The target is the ILEI/PANDER domain-containing protein of a Planctomycetota bacterium.

Target sequence: MRILICLLCAATSWCAALPDDAAKLVAAFEKKRTEIEAKAAAETAKEQDSLAKSLRKIQERESKAHHSEASITIKNYLDGLGAAPVATAKTNKSFPEFLKDLRVISQVYKSDDIQCGTASISVGVEAVKCDRGLTAAKVIDGKLALMKTCRTRADFDQLVTDLDALPAGAYVIMALQYDTGRDFPDSWIKCLRSLGAKEGLAGHVSYIFIGGKGMRAGEGIEIIGSDIIQYPPVNK

Starting minibinder sequence: SSPPDREMQRMLRQLERLLRRAERIARRGSRRGRRRARRLAKAIIRAAEAVSYRFLGRPVSKETESRLDALIERAWALYEAAQ

Backbone model:
């Protein structure tokens, strides 16, 4: 997770421009934020290591008992643990022709400004308006249409309802331009995983999701980064 | 309300007071005032994100979460208007 880079850049630009009382408040928050983020990253790494050790034991048990589906499922989870991959092509077998014309951009922050991030979603010449927040679009019968741009808890709750109502065969595209780093409810995480997400946890990072109704967790495409990201991804 | 919820409410009150001051500065209509209000709004947005991060996963009420949402949207509205 690359939240610290974005937050640090923004913090340094603000302290010089504020009245003394506001500058002290901002400086105090920035110091605590950096400490909290470092501790959270360290704690997450420790918990991931502990989980991986436990899951490897369970994987070995299930393999020895000839429960190959369970063993493979655990292996797939472990292979994704602790990684923030640029992009994967491992889920192409369930996606239709529109993917070759799909272009998605996500940037939560520019290097020095919280408002200059960008997002875009297009299929060929068709595009939807993206804005600050998480923009979700649907593709049904090859037609791209805006669903919602989410910025508040109520927006996300409504989007969960709308996503649950999508017909079989619908595809979903999401791009994040801005993130406030708030808790996501279990219903949102569960909703994303029901559309093919594996991680489904996005905060203070650039995030692209391409999924669909009926996909199993991990069958969608998730791209996560601390800087501008895109689909199709750019390889070095 | 829980102790984390009361702490979060105190921090939000501080940011709300600062936002009201920034809005008053912007309403004066001067170019200097609008520029200062824009900078204050940006600082309030970042501080609100820090508050959100501080209380991530802690037991805070839905009312307090909505108050944070409203603060953030109001600060963005000021930032966009004060050009």
């Amino acid at each position: 997770m690359r939240i610290l880079i974005c937050l640090l850049c923004a913090a340094t630009s603000w302290c010089a421009a504020l009245p003394d009382d506001a500058a002290k408040l901002v400086a105090a928050f920035e110091k605590k934020r950096t400490e909290i983020e470092a501790k959270a990253a360290a704690e997450t790494a420790k918990e991931q290591d502990s989980l991986a050790k436990s899951l490897r034991k369970i994987q070995e048990r299930e393999s020895k008992a000839h429960h190959s589906e369970a063993s493979i499922t655990i292996k797939n989870y472990l292979d994704g643990l602790g990684a923030a991959p640029v992009a994967t092509a491992k889920t192409n077998k369930s996606f239709p022709e529109f993917l070759k014309d799909l272009r998605v951009i996500s940037q939560v922050y520019k290097s020095d400004d919280i408002q200059c991030g960008t997002a875009s979603i297009s299929v060929g010449v068709e595009a939807v308006k993206c804005d600050r927040g998480l923009t979700a679009a649907k593709v049904i019968d090859g037609k791209l249409a805006l669903m919602k741009t989410c910025r508040t808890r109520a927006d996300f709750d409504q989007l969960v309802t709308d996503l649950d109502a999508l017909p079989a065969g619908a595809y979903v595209i999401m791009a994040l331009q801005y993130d406030t780093g708030r808790d996501f409810p279990d219903s949102w995480i569960k909703c994303l995983r029901s559309l093919g997400a594996k991680e489904g946890l996005a905060g203070h990072v650039s995030y692209i999701f391409i999924g669909g109704k009926g996909m199993r967790a991990g069958e969608g495409i998730e791209i996560i980064g601390s800087d501008i990201i895109q689909y199709p991804p750019v390889n070095k | 309300s829980s102790p984390p919820d009361r702490e979060m409410q105190r921090m939000l009150r501080q940011l709300e007071r600062l936002l009201r001051r920034a809005e008053r500065i912007a309403r004066r209509g001067s170019r200097r005032g609008r520029r200062r209000a824009r900078r204050l709004a940006k600082a309030i947005i970042r501080a609100a994100e820090a508050v959100s991060y501080r209380f991530l996963g802690r037991p805070v009420s839905k009312e307090t979460e909505s108050r944070l949402d409203a603060l953030i949207e109001r600060a963005w509205a000021l930032y966009e208007a004060a050009q």

All structures are computed, and the effects on binding are predictions that no experiment has checked.

The first variant changes binder Leu18 to Tyr, Tyr53 to Leu and Asp69 to Glu. In the starting design, the initial reference, Leu18 has no stable partner, Tyr53 rests against target His204, and Asp69 engages target Thr152, Arg182 and the Arg153 backbone. The variant ranks far worse. It cannot be placed reliably, so contacts do not reveal which substitution is responsible.

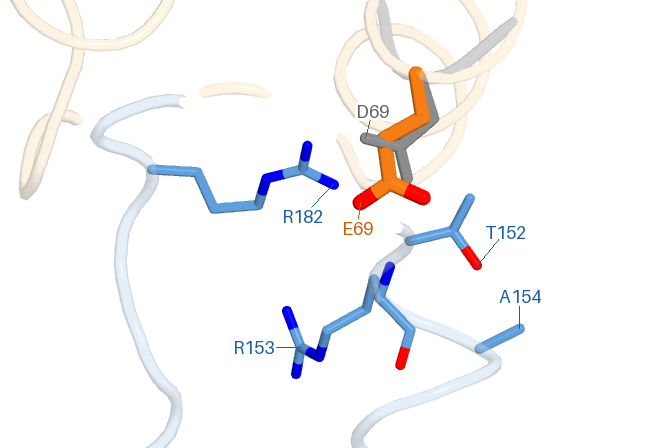
Binder Asp69 to Glu (old side chain gray, new orange), overlaid on the reference pose, with target Thr152, Arg153 and Arg182 in blue. Dashes in these pictures mark polar contacts in a single prediction; the text follows the consensus of the predictions, so the two can differ.

Binder Arg58, a loop residue without a persistent contact, is changed to Tyr. This is computed to be unfavorable. The binding mode becomes uncertain, and the cause is unclear.

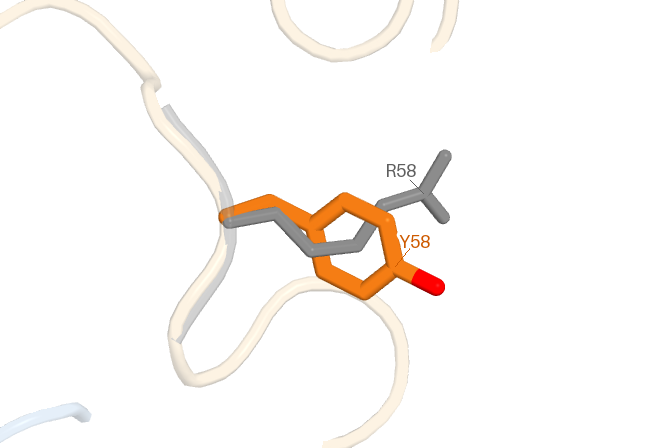
Binder Arg58 to Tyr, with no target residue close enough to draw.

Binder Leu56 to Lys alters a loop residue lying against target Asp183, while Lys62 to Asn alters a helix 3 residue with no steady partner. The pair ranks far better and becomes the reference. In a shifted pose, Lys56 forms a salt bridge with target Asp183 and a hydrogen bond to the Gly181 backbone, while Asn62 grazes target Arg153. Giving a carboxylate a positive partner plausibly helps, although neither substitution is isolated.

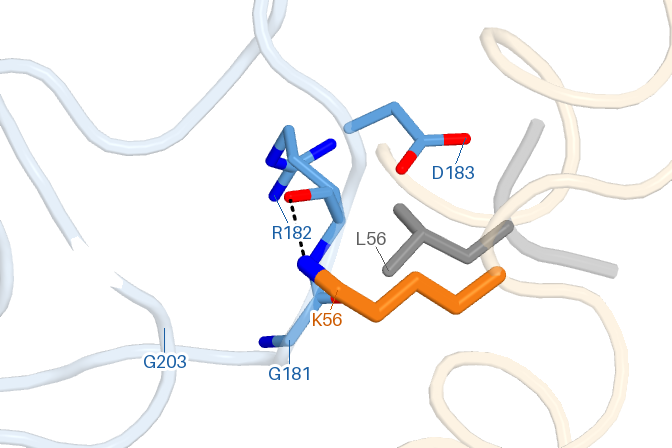
Binder Leu56 to Lys beside target Gly181, Arg182 and Asp183.

In binder helix 3, Ile72 to Thr is combined with Trp76 to Phe. Ile72 touches target Thr180, and Trp76 lies against target Arg132 and Tyr178, hydrogen bonding to the latter. The computed effect is strongly unfavorable. Thr72 loses contact, while Phe76 retains packing but lacks the indole hydrogen-bond donor, so both smaller side chains may contribute.

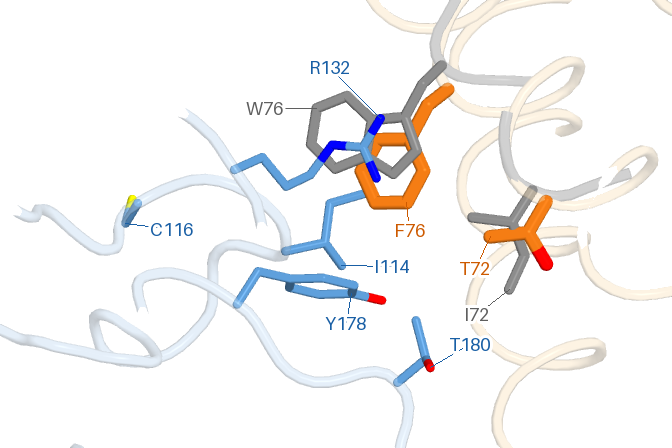
Binder Ile72 to Thr and Trp76 to Phe near target Arg132, Tyr178 and Thr180.

Another variant changes binder Lys42 to Arg, Glu49 to Met and Lys56 to Asn. On the target, Lys42 contacts Asp113 and Ile114, Glu49 hydrogen bonds to Tyr178, and Lys56 pairs with Asp183. It ranks worse. Arg42 keeps both partners, Met49 meets target Asp179 and Gly181, and Asn56 bonds to the target Asp183 backbone. These contacts may not repay the lost salt bridge and hydrogen bonds.

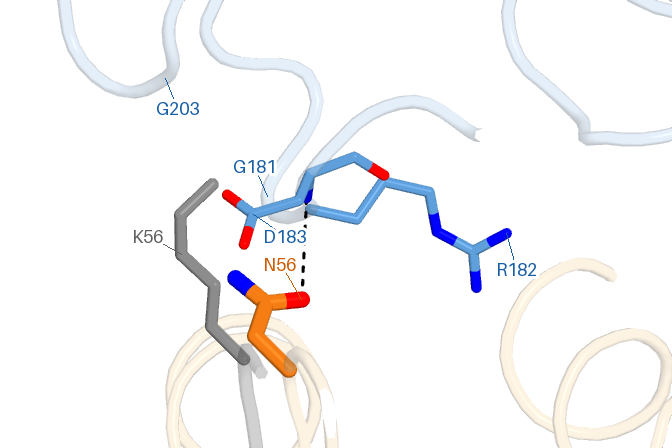
Binder Lys56 to Asn beside target Arg182 and Asp183.

Binder Arg46 to Leu, Glu49 to Asp and Ser66 to Asp come together. Arg46 only brushes target Asp112 and Asp113, Glu49 bonds to target Tyr178, and Ser66 has no regular partner. The combination is computed to be favorable and is carried forward. Leu46 meets target Ile114, Asp49 preserves the hydrogen bond, and Asp66 takes over from binder Glu65 in pairing with target Arg153. Hydrophobic packing or a better-placed charge could explain the gain.

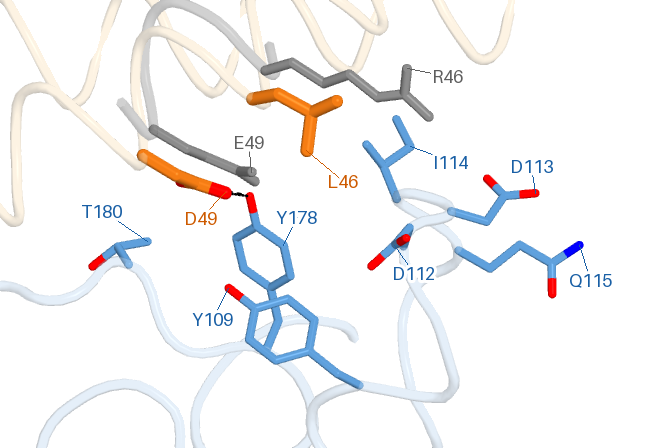
Binder Arg46 to Leu and Glu49 to Asp near target Ile114 and Tyr178.

Binder Tyr53 to Leu, Asp66 to Asn and Asp69 to Leu replace, respectively, a ring against target His204 and the acids paired with target Arg153 and Arg182. This variant ranks far below the reference. No dependable pose emerges; neutralizing two arginine partners is a plausible cause, though losing the ring may also matter.

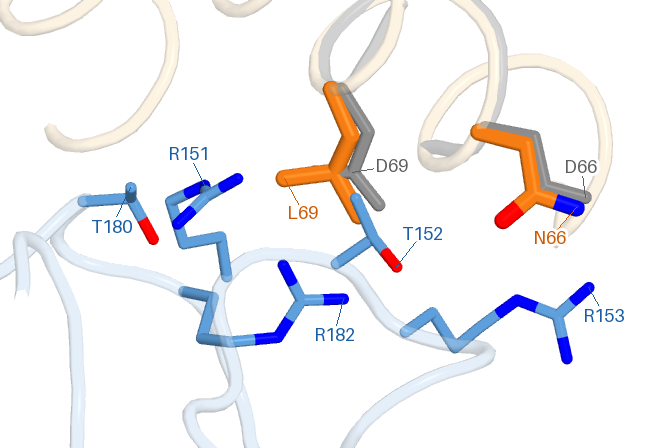
Binder Asp66 to Asn and Asp69 to Leu on the reference pose, near target Arg153 and Arg182.

Binder Ile72, now in light contact with target Arg132 and Tyr178, is changed to Ala. The substitution ranks worse. Ala72 makes no lasting contact, the pose moves, and binder Trp76 loses its hydrogen bond to target Tyr178, suggesting that isoleucine's bulk helps seat helix 3.

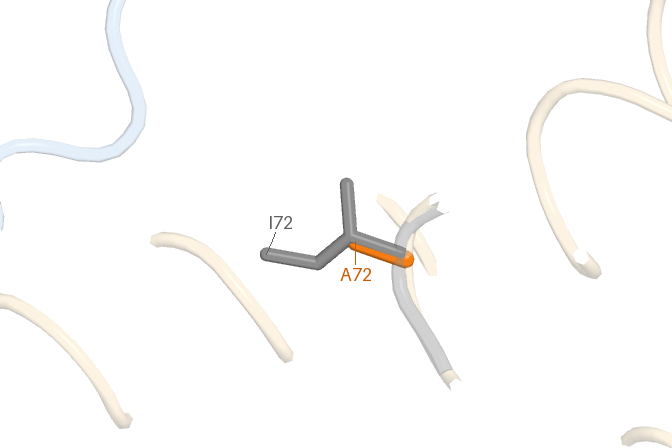
Binder Ile72 to Ala, with no target residue within drawing range.

Binder Asp66 to Glu accompanies Glu73 to Ser. Asp66 pairs with target Arg153, and Glu73, also in helix 3, bridges target Arg132 and Arg151. Together they are computed to be highly unfavorable. Glu66 merely skims target Thr152 and Ala154, and Ser73 only hydrogen bonds to target Arg132. Lost salt bridges at either position could be responsible.

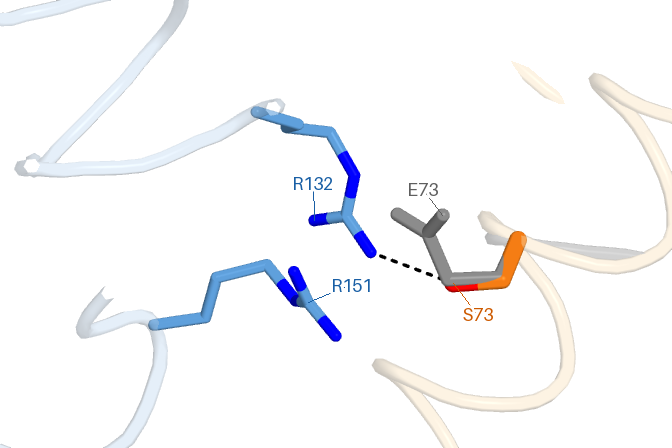
Binder Glu73 to Ser with target Arg132 and Arg151.

The next variant changes binder Glu65 to Asp and Glu73 to Ala. Glu65 pairs with target Arg182 but lies near the like-charged Asp183, while Glu73 holds target Arg132 and Arg151. It ranks much worse. The pose shifts, with Asp65 keeping its salt bridge and Ala73 scarcely reaching target Arg132, which points tentatively to position 73.

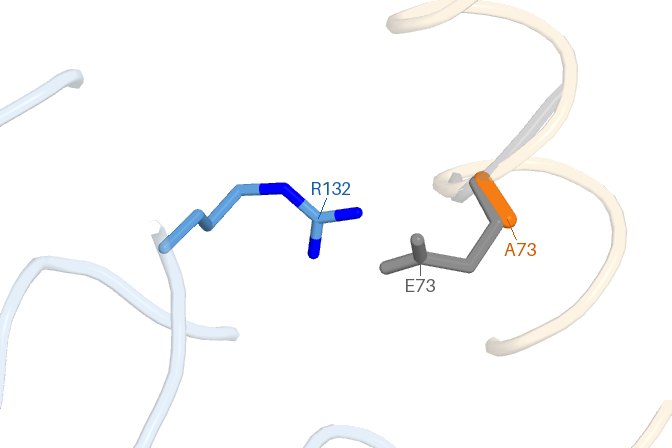
Binder Glu73 to Ala with target Arg132.

Binder Asp49 to Asn and Lys56 to Arg replace residues that hydrogen bond, in this reference, to target Tyr178 and the Arg182 backbone, respectively. The computed result is unfavorable. Asn49 nevertheless bonds to target Tyr109 and Tyr178, and Arg56 forms a salt bridge with target Asp183, so the contacts leave the decline unexplained.

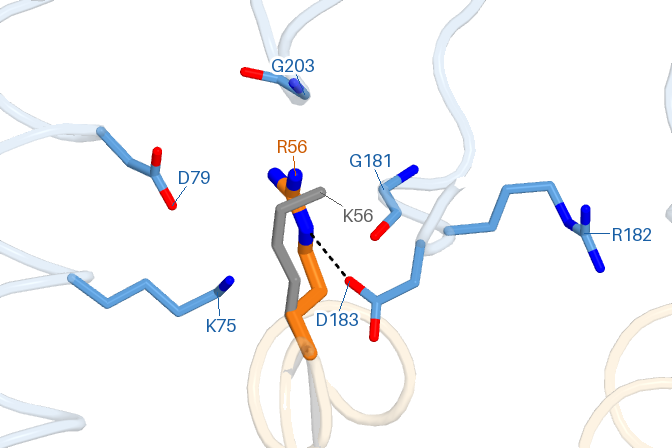
Binder Lys56 to Arg near target Gly181, Arg182 and Asp183.

Binder Lys42 to Phe, Phe55 to Leu and Tyr79 to His are introduced together. Lys42 pairs with target Asp113, both it and Tyr79 touch target Ile114, and Phe55 grazes target Asp183. The variant ranks far worse. Its placement is unreliable; removal of the positive charge or disturbed packing around target Ile114 may contribute.

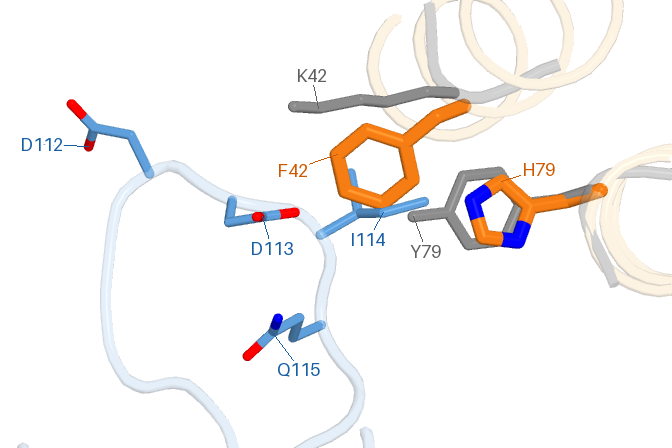
Binder Lys42 to Phe and Tyr79 to His on the reference pose, near target Asp113 and Ile114.

Binder Glu73, the partner of target Arg132 and Arg151, is next changed to Ala alone. This is computed to be strongly unfavorable. Ala73 has no stable contact, and binder Trp76 loses its bond to target Tyr178. New contacts from binder Asp49 to target Thr180 and His204 apparently cannot replace the salt bridges.

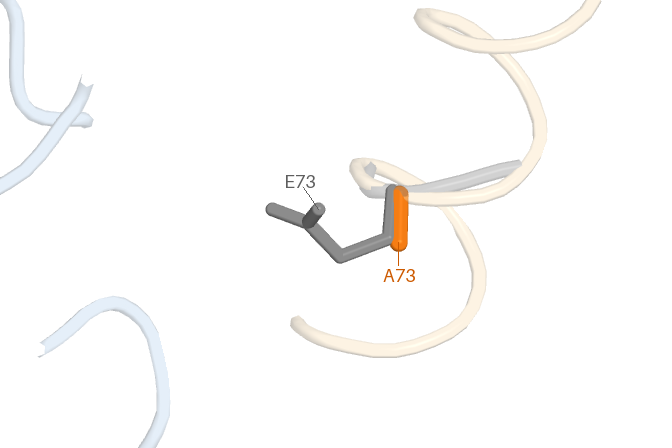
Binder Glu73 to Ala, with no target residue near enough to show.

Binder Gly57 to Ala is paired with Glu73 to Asp. The loop glycine's backbone bonds to target Asp183, and the glutamate both bridges the two arginines and lies along target Arg151. The pair ranks far worse. The backbone bond and salt bridges survive, but that packing disappears, the pose changes, and binder Asp69 and Trp76 lose hydrogen bonds. The shorter acid may pull helix 3 out of position, although Ala57 could also strain the loop.

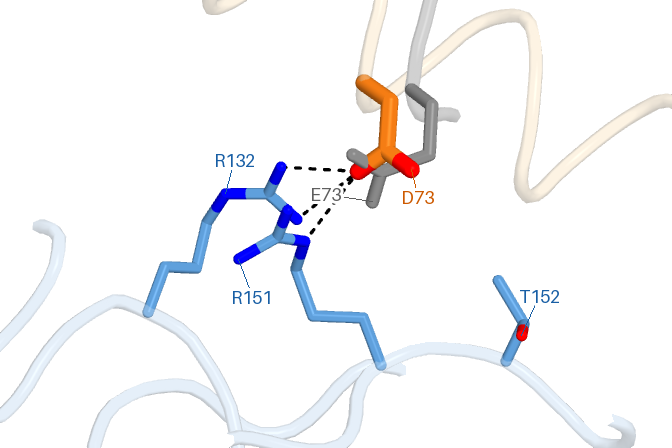
Binder Glu73 to Asp with target Arg132, Arg151 and Thr152.

Binder Glu73 to His puts an imidazole in place of the carboxylate facing target Arg132 and Arg151. The computed effect is markedly unfavorable. No trustworthy pose results, probably because a largely neutral ring cannot balance two positive charges.

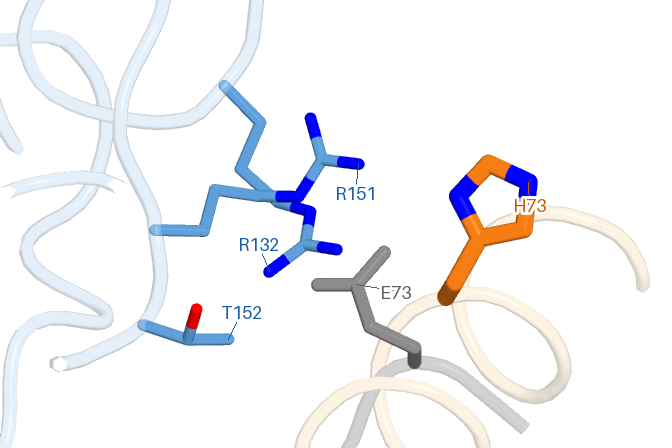
Binder Glu73 to His with target Arg132, Arg151 and Thr152.

Binder Glu65 to Ile replaces the acid that pairs with target Arg182 close to Asp183. It ranks better and becomes the reference. Ile65 rests against target Arg153, and binder Asp49 gains a hydrogen bond to target His204. Relief of charge repulsion, together with nonpolar packing, appears to outweigh the lost salt bridge.

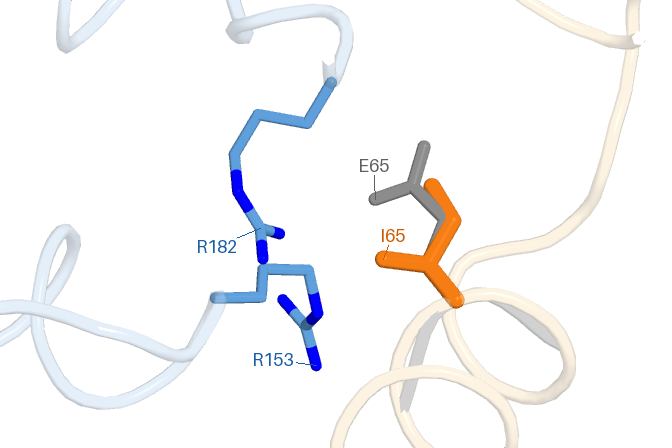
Binder Glu65 to Ile with target Arg153 and Arg182.

Binder Ile65 to Tyr, Glu73 to Gln and Trp76 to Ile all fall in helix 3. On the target, Ile65 touches Arg153, Glu73 pairs with Arg132 and Arg151, and Trp76 covers Ile114, Arg132 and Tyr178. The variant ranks far worse. It has no well-defined pose; losing the charge at binder position 73 may suffice, but the effects cannot be separated.

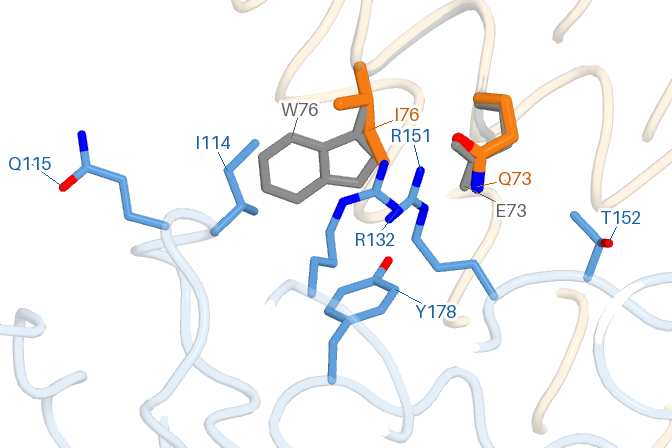
Binder Glu73 to Gln and Trp76 to Ile on the reference pose, near target Arg132, Arg151 and Tyr178.

Binder Leu15 to Lys, Lys56 to Glu and Tyr79 to Val replace residues that respectively brush target Leu4, pair with target Asp183 and touch target Ile114. The set is computed to be very unfavorable. In an altered pose, Lys15 and Val79 lack steady contacts, and Glu56 sits near target Asp183. Repulsion between these acids and lost packing are both likely contributors.

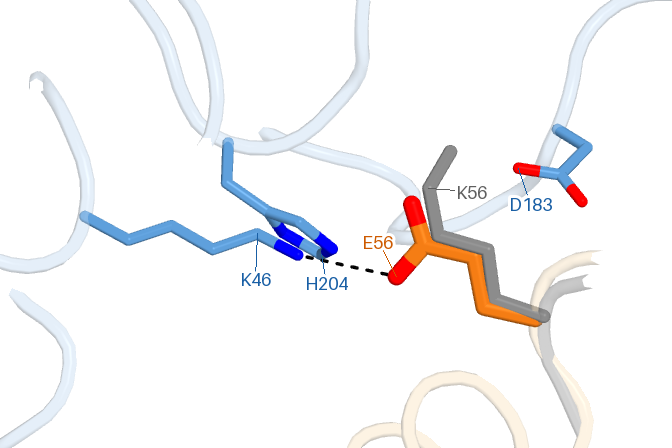
Binder Lys56 to Glu with target Lys46, Asp183 and His204.

The best design carries Arg46 to Leu, Glu49 to Asp, Leu56 to Lys, Lys62 to Asn, Glu65 to Ile and Ser66 to Asp. It ranks far better than the start, with a confidently predicted interface.

Final sequence: SSPPDREMQRMLRQLERLLRRAERIARRGSRRGRRRARRLAKAIILAADAVSYRFKGRPVSNETIDRLDALIERAWALYEAAQ

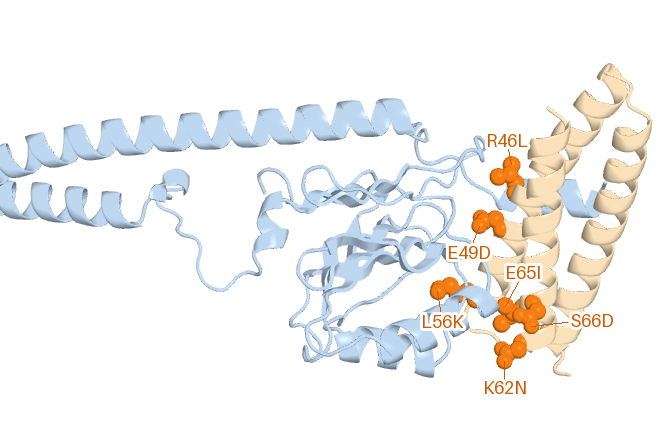
The final complex, with the target pale blue, the binder pale orange and substituted side chains as orange spheres.

The predictions favor a binder whose helix 3 presents acids to the target's arginines: Glu73 to Arg132 and Arg151, Asp69 to Arg182, and Asp66 to Arg153. The evidence is clearest for Glu73, since every variant replacing it ranks far worse. Beside these acids, single substitutions support isoleucine at binder positions 65 and 72. Combined substitutions suggest keeping Trp76 against target Tyr178, Leu46, Lys42 and Tyr79 around target Ile114, Asp49 and Tyr53 by target His204, and Lys56 opposite target Asp183. The models disfavor neutralizing or resizing the acids at binder positions 66, 69 and 73, trimming the bulky packing residues, replacing binder Arg58 with Tyr, and placing negative charge near target Asp183.